The target was acyl carrier protein from an Alphaproteobacteria bacterium. Its binding site was mostly helical, with exposed leucines lying among acidic side chains and stretches of loop.

Target sequence: MSKRRSRHSPGPEAIAKAVSEMLCRVCEQPAVALPGDLPLAEVPNIDSLRLLQAIALLEEQFSIEIEVVALERLQRVRDIVAIISDALPEE

Starting binder, 68 residues: NSKLLTKVEFAEEFAEENGEKFEEEEAEVAEKAEEGGEEAREAIMELFIKILAEYKEAWQEYLEENEQ

The predicted pose of the binder on its target:
Amino acid sequence: MSKRRSRHSPGPEAIAKAVSEMLCRVCEQPAVALPGDLPLAEVPNIDSLRLLQAIALLEEQFSIEIEVVALERLQRVRDIVAIISDALPEE
Amino acid sequence: NSKLLTKVEFAEEFAEENGEKFEEEEAEVAEKAEEGGEEAREAIMELFIKILAEYKEAWQEYLEENEQ
Repeated sequence: MSKRRSRHSPGPEAIAKAVSEMLCRVCEQPAVALPGDLPLAEVPNIDSLRLLQAIALLEEQFSIEIEVVALERLQRVRDIVAIISDALPEE
Repeated sequence: NSKLLTKVEFAEEFAEENGEKFEEEEAEVAEKAEEGGEEAREAIMELFIKILAEYKEAWQEYLEENEQ
């Protein structure tokens, strides 16, 4: 009858989980869910190169390119989540 | 032949090439962070954003130089 089209895109919870895991991973911390309102500067053990690595790895994982103008607004963990969500193709 | 560095590999080389510069900037920010406060957090985020922007510009230039 009708052909079912299935589009897989991660939801906000899946994106948030991936972001938290990557930040913890590059910072060599136990994998825990980071609060969305946590300032990135307060992520345990964070530094500029670790954040850079996390961003590059997340871009690879989601097959996206994050624009510089979007990065200029980063403050909190949830901002990365929103940027990734906005960069993914529409459902 | 058309296979070049991945984005992650490029980010690692960027960090290596600029590491001493960034270590100096991070040391200055780390001193502020030990003193605490909102100014320290803002300085740290400004550094993060600056480095990310430098990386993205370098990555874009790499892609353009290797576009045939």

All structures and outcomes here were computed, and none were measured. The binder met the site with two helices, and each mutant was built on the running best and compared with it.

## Mutant 1: A11E + I51L

A11E + I51L ranked about level with the starting design and was not kept. On the binder's first helix, Ala11 had only grazed target Leu52 and Ala56, whereas Glu11 lay against both and Gln53. On the second, Leu51 retained target Ser48 and added Leu49 and Leu52, but binder Phe22 lost target Leu49.

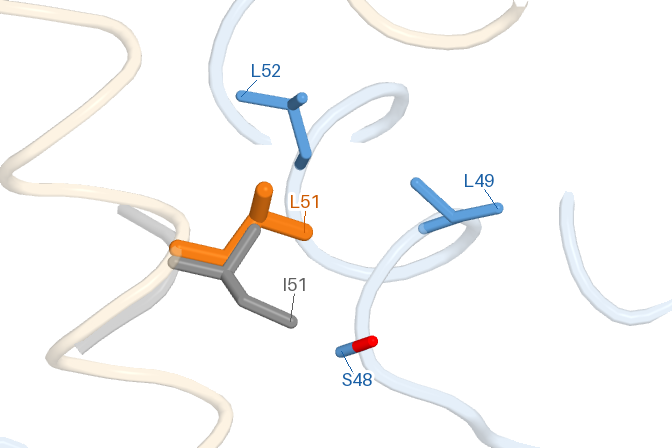
I51L beside target Ser48, Leu49 and Leu52, with the old side chain gray, the new one orange and target residues blue. Here and below, any dashes link polar atoms that lie close in one sampled model; only those that persist from model to model count as bonds in the text.

## Mutant 2: K7P + Q60Y

The calculation favored K7P + Q60Y, which became the running best. First-helix Pro7 gave up lysine's salt bridges to target Glu59 and Glu65 and its hydrogen bond to the Ile64 backbone. On the second helix, Tyr60 packed against and hydrogen-bonded to target Glu65, where glutamine had made no lasting contact. This may have outweighed the losses, though neither substitution was tested alone.

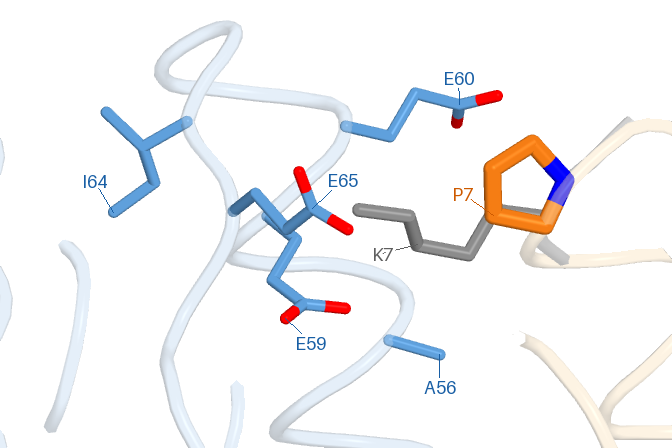
K7P near target Glu59, Ile64 and Glu65.

## Mutant 3: V8S + A11I

V8S + A11I ranked lower. On the first helix, Val8 had rested against target Ala56, Leu57 and Glu60, while Ser8 offered only a hydrogen bond to Glu60. Binder Ile11 gained packing with target Leu52 and Ala56, perhaps too little to replace valine's nonpolar cover.

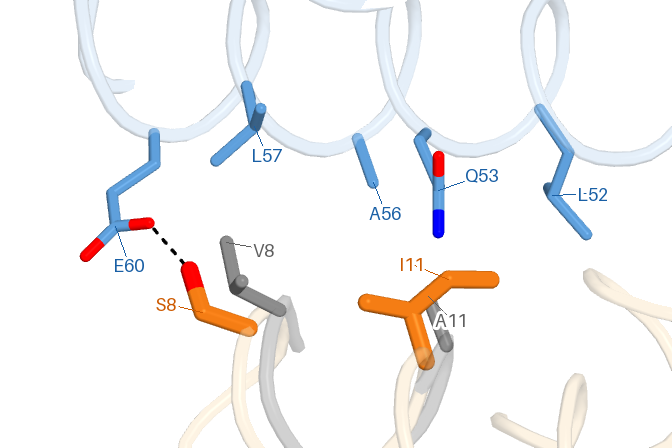
V8S + A11I with target Leu52, Ala56, Leu57 and Glu60.

## Mutant 4: A15K + M45F

A15K + M45F was predicted to bind more weakly. First-helix Lys15 still touched target Leu49, but brought a charge near that hydrophobic side chain. Second-helix Phe45 kept methionine's contacts with target Leu40 and Leu74 while trading Ala41 for Gln75. Either the charge or the rigid ring may have fitted poorly.

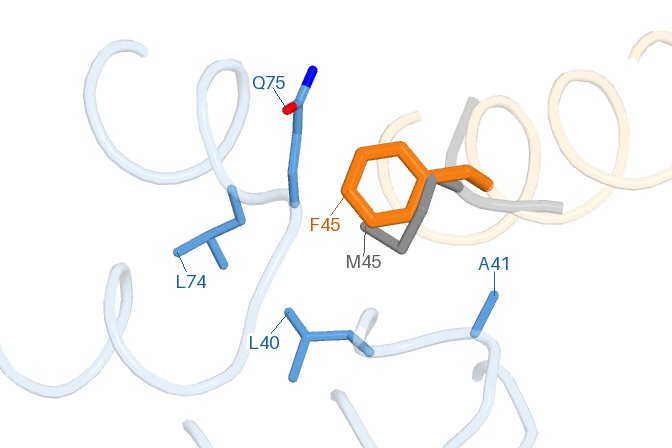
M45F among target Leu40, Ala41, Leu74 and Gln75.

## Mutant 5: K56L

K56L was disfavored. Second-helix Lys56 had formed a salt bridge with target Glu59 and a hydrogen bond to the Ile66 backbone, while lying along Val68 and Leu71. Leucine preserved the packing but could make neither polar interaction, suggesting that lysine's charged tip mattered.

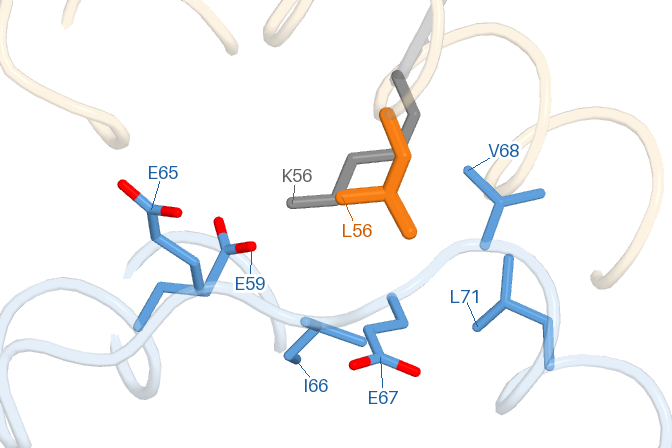
K56L with target Glu59, Ile66, Val68 and Leu71.

## Mutant 6: R41F + Y60S

R41F + Y60S ranked below the running best. Second-helix Arg41 had paired with target Glu42, whereas Phe41 lay against target Leu40, Ala41, Leu74 and Gln75. Binder Ser60 lost tyrosine's hold on target Glu65, and the binder shifted. Removing polar anchors from both ends of the helix may explain the decline.

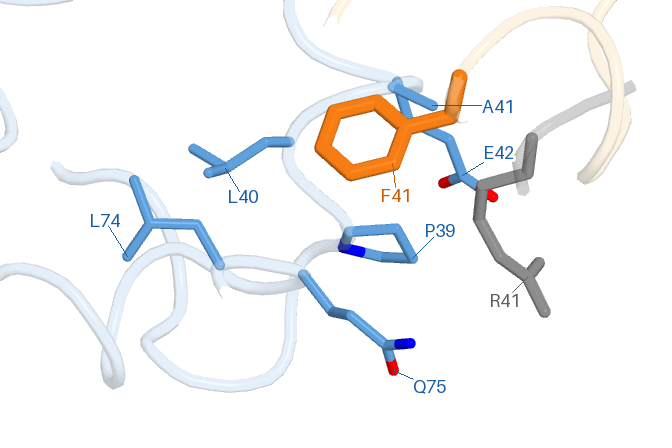
R41F near target Leu40, Ala41, Glu42 and Leu74.

## Mutant 7: A11W + A15N

The calculation disfavored A11W + A15N. Binder Trp11 spread across target Leu49, Leu52, Gln53 and Ala56, far beyond alanine's reach, while polar Asn15 loosened the contact with target Leu49. Binder Phe48 also lost target Ile46 and Asp47, so the added bulk may have disturbed packing elsewhere.

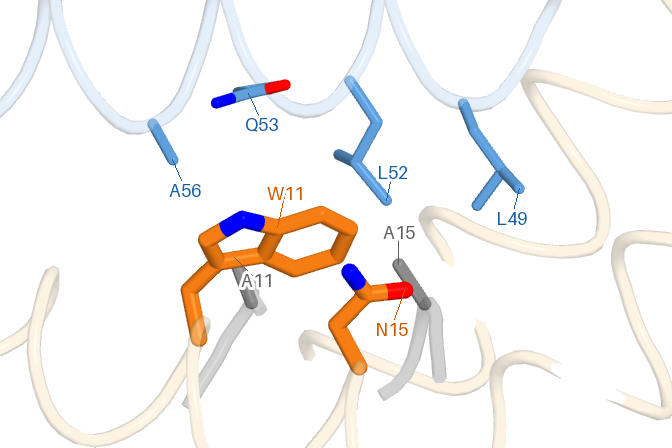
A11W + A15N beside target Leu49, Leu52, Gln53 and Ala56.

## Mutant 8: L52Y

Weaker binding was predicted for L52Y. The binder's second-helix Leu52 had nestled among target Leu51, Leu52, Ile55 and Leu71. Tyrosine lost target Leu51, reached Val68, and hydrogen-bonded to Glu59 and the Ile66 backbone. Those polar groups already served binder Lys56, so the new bonds may have offered little return for a poorer hydrophobic fit.

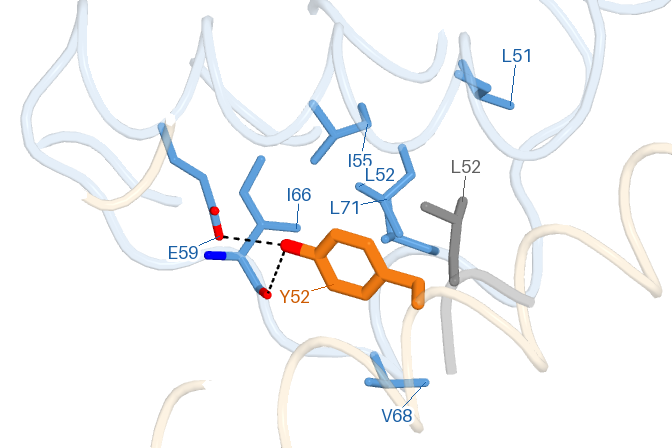
L52Y with target Leu51, Ile55, Glu59, Ile66 and Leu71.

## Mutant 9: I44L

I44L left the ranking essentially unchanged and was not retained. Both isomers reached target Ala41 from the second helix, suggesting some tolerance for side-chain shape there.

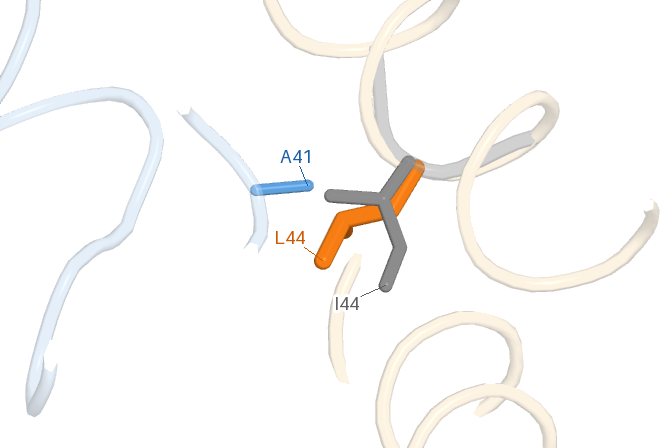
I44L next to target Ala41.

## Mutant 10: I49W + K56Q

I49W + K56Q ranked far lower. Second-helix Trp49 kept isoleucine's contact with target Glu72 and added a hydrogen bond to the Leu71 backbone. Binder Gln56 retained only target Val68, losing Glu59, Ile66 and Leu71. That loss echoed K56L, although the bulky tryptophan may have shared responsibility.

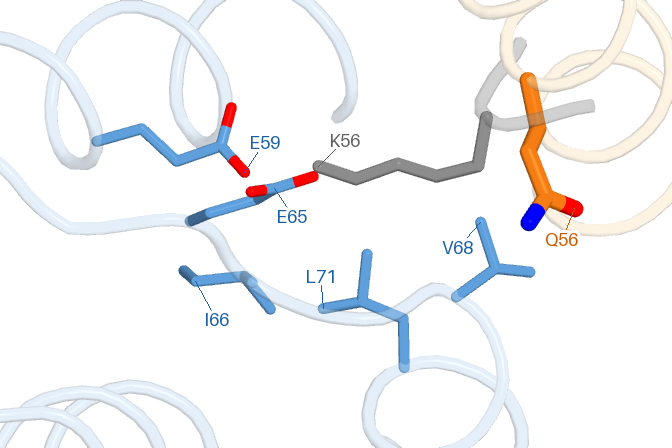
K56Q with target Glu59, Ile66, Val68 and Leu71.

## Mutant 11: K3H + F48P

K3H + F48P was disfavored. Binder position 3, in a loop, made no persistent contact before or after. Second-helix Phe48 had covered target Ile46, Asp47, Ser48 and Leu51, but proline reached only Ser48. Losing the ring probably hurt, and proline may also have strained the helix.

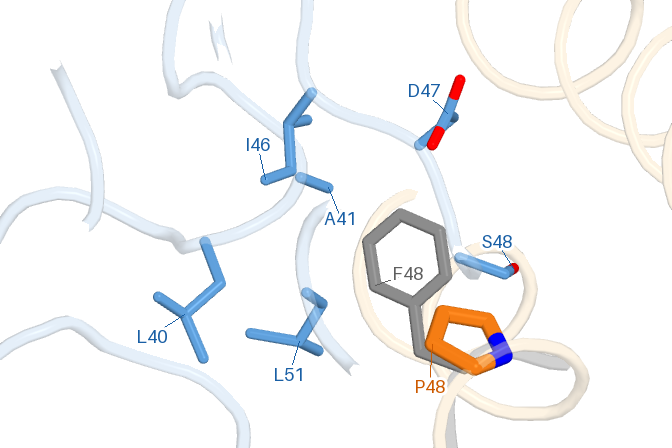
F48P near target Ile46, Asp47, Ser48 and Leu51.

## Mutant 12: A53K

A53K made no appreciable difference to the ranking and was left behind. Second-helix Ala53 had merely brushed target Val68, while lysine packed against it and formed a salt bridge with target Glu72. Exposed ion pairs compete with water, which may explain the lack of benefit.

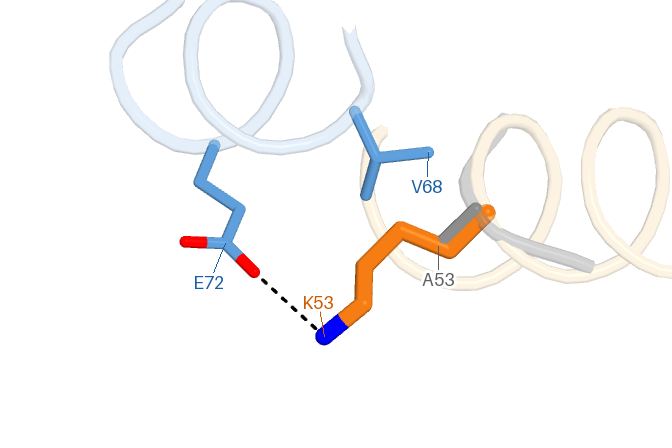
A53K beside target Val68 and Glu72.

## Mutant 13: E26L + L52I

E26L + L52I was predicted to bind much more weakly. First-helix Glu26 had sat near the like charge of target Asp47, but also hydrogen-bonded to the side chain and backbone of target Ser48. Leucine removed those bonds along with any repulsion. Binder Ile52, branched closer to its backbone than leucine, lost target Ile55. Either loss could have contributed.

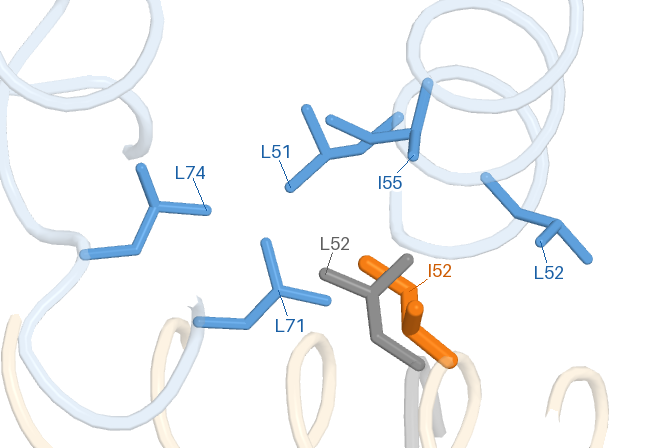
L52I among target Leu51, Leu52, Ile55 and Leu71.

## Mutant 14: E23L + F48Y

E23L + F48Y ranked higher and became the running best. First-helix Glu23 had lacked a stable partner, whereas Leu23 lay against target Asp47 and Leu49. Binder Tyr48 preserved the ring's contacts with target Asp47, Ser48 and Leu51, exchanging Ile46 for Ala41. Covering a leucine while removing negative charge near an aspartate plausibly helped, but the substitutions' effects could not be separated.

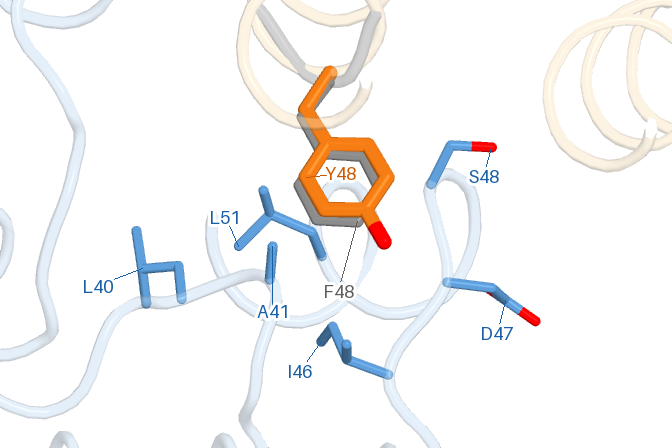
F48Y with target Ala41, Ile46, Asp47, Ser48 and Leu51.

## Mutant 15: F22L

The calculation disfavored F22L. Both side chains touched target Leu49 from the first helix, so the contacts alone did not explain the result.

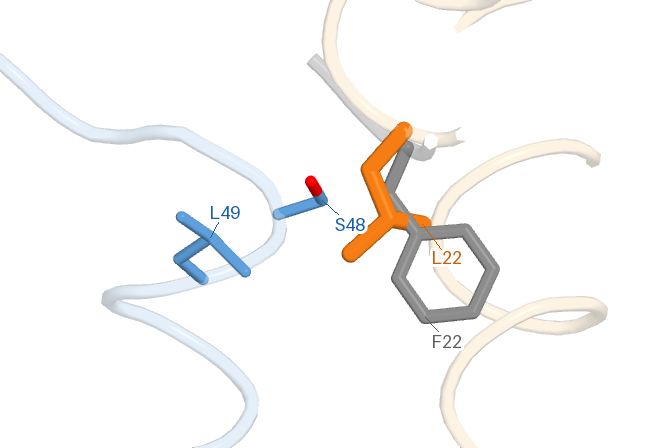
F22L near target Ser48 and Leu49.

## Mutant 16: A15I

A15I was predicted to bind more tightly and was kept. In the running best, binder Ala15 only skimmed target Leu49, while isoleucine packed against target Leu49 and Leu52. It probably filled the space beside these leucines without the polarity of the lysine and asparagine tried earlier.

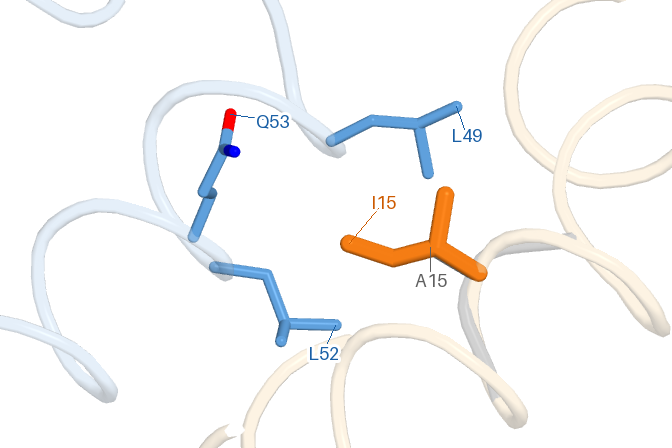
A15I beside target Leu49, Leu52 and Gln53.

## The final design

The overall best carried K7P + A15I + E23L + F48Y + Q60Y. It ranked far higher than the start, and its interface was predicted with confidence.

Final sequence: NSKLLTPVEFAEEFIEENGEKFLEEEAEVAEKAEEGGEEAREAIMELYIKILAEYKEAWYEYLEENEQ

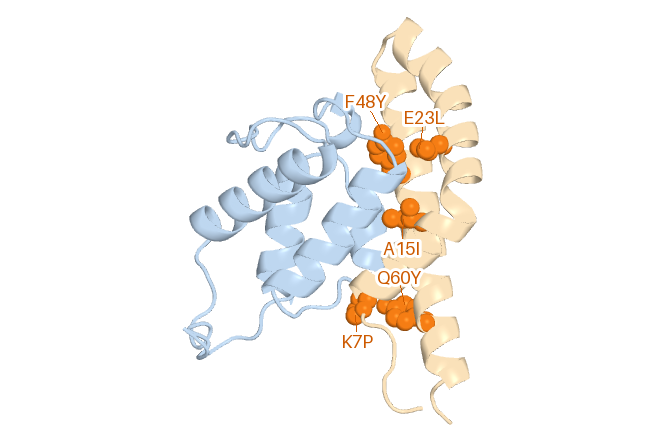
The final complex, with the target pale blue, the binder pale orange and side chains that differ from the start as orange spheres.

The predictions favored nonpolar cover over target Leu49 and Leu52, supplied by binder Ile15, Phe22 and Leu23, with the untested Phe14 and Tyr55 alongside. On the binder's second helix, they favored leucine at 52 and appeared to prefer an aromatic ring at 48. Binder Val8, Met45 and Ile49 extended the packing, although each was changed only in a pair.

Around that core, the favored designs held polar anchors. The clearest was binder Lys56, engaging target Glu59 and the Ile66 backbone. Paired substitutions also supported binder Glu26 at target Ser48, binder Arg41 at target Glu42, and binder Tyr60 at target Glu65.

The calculation argued against removing those anchors, replacing binder Phe22 with leucine or putting tyrosine at 52, and less directly against polar residues at 15 or proline at 48. Extra contacts from binder positions 11 and 53 brought no evident gain, whereas a larger hydrophobic side chain at 15, facing the target's exposed leucines, did.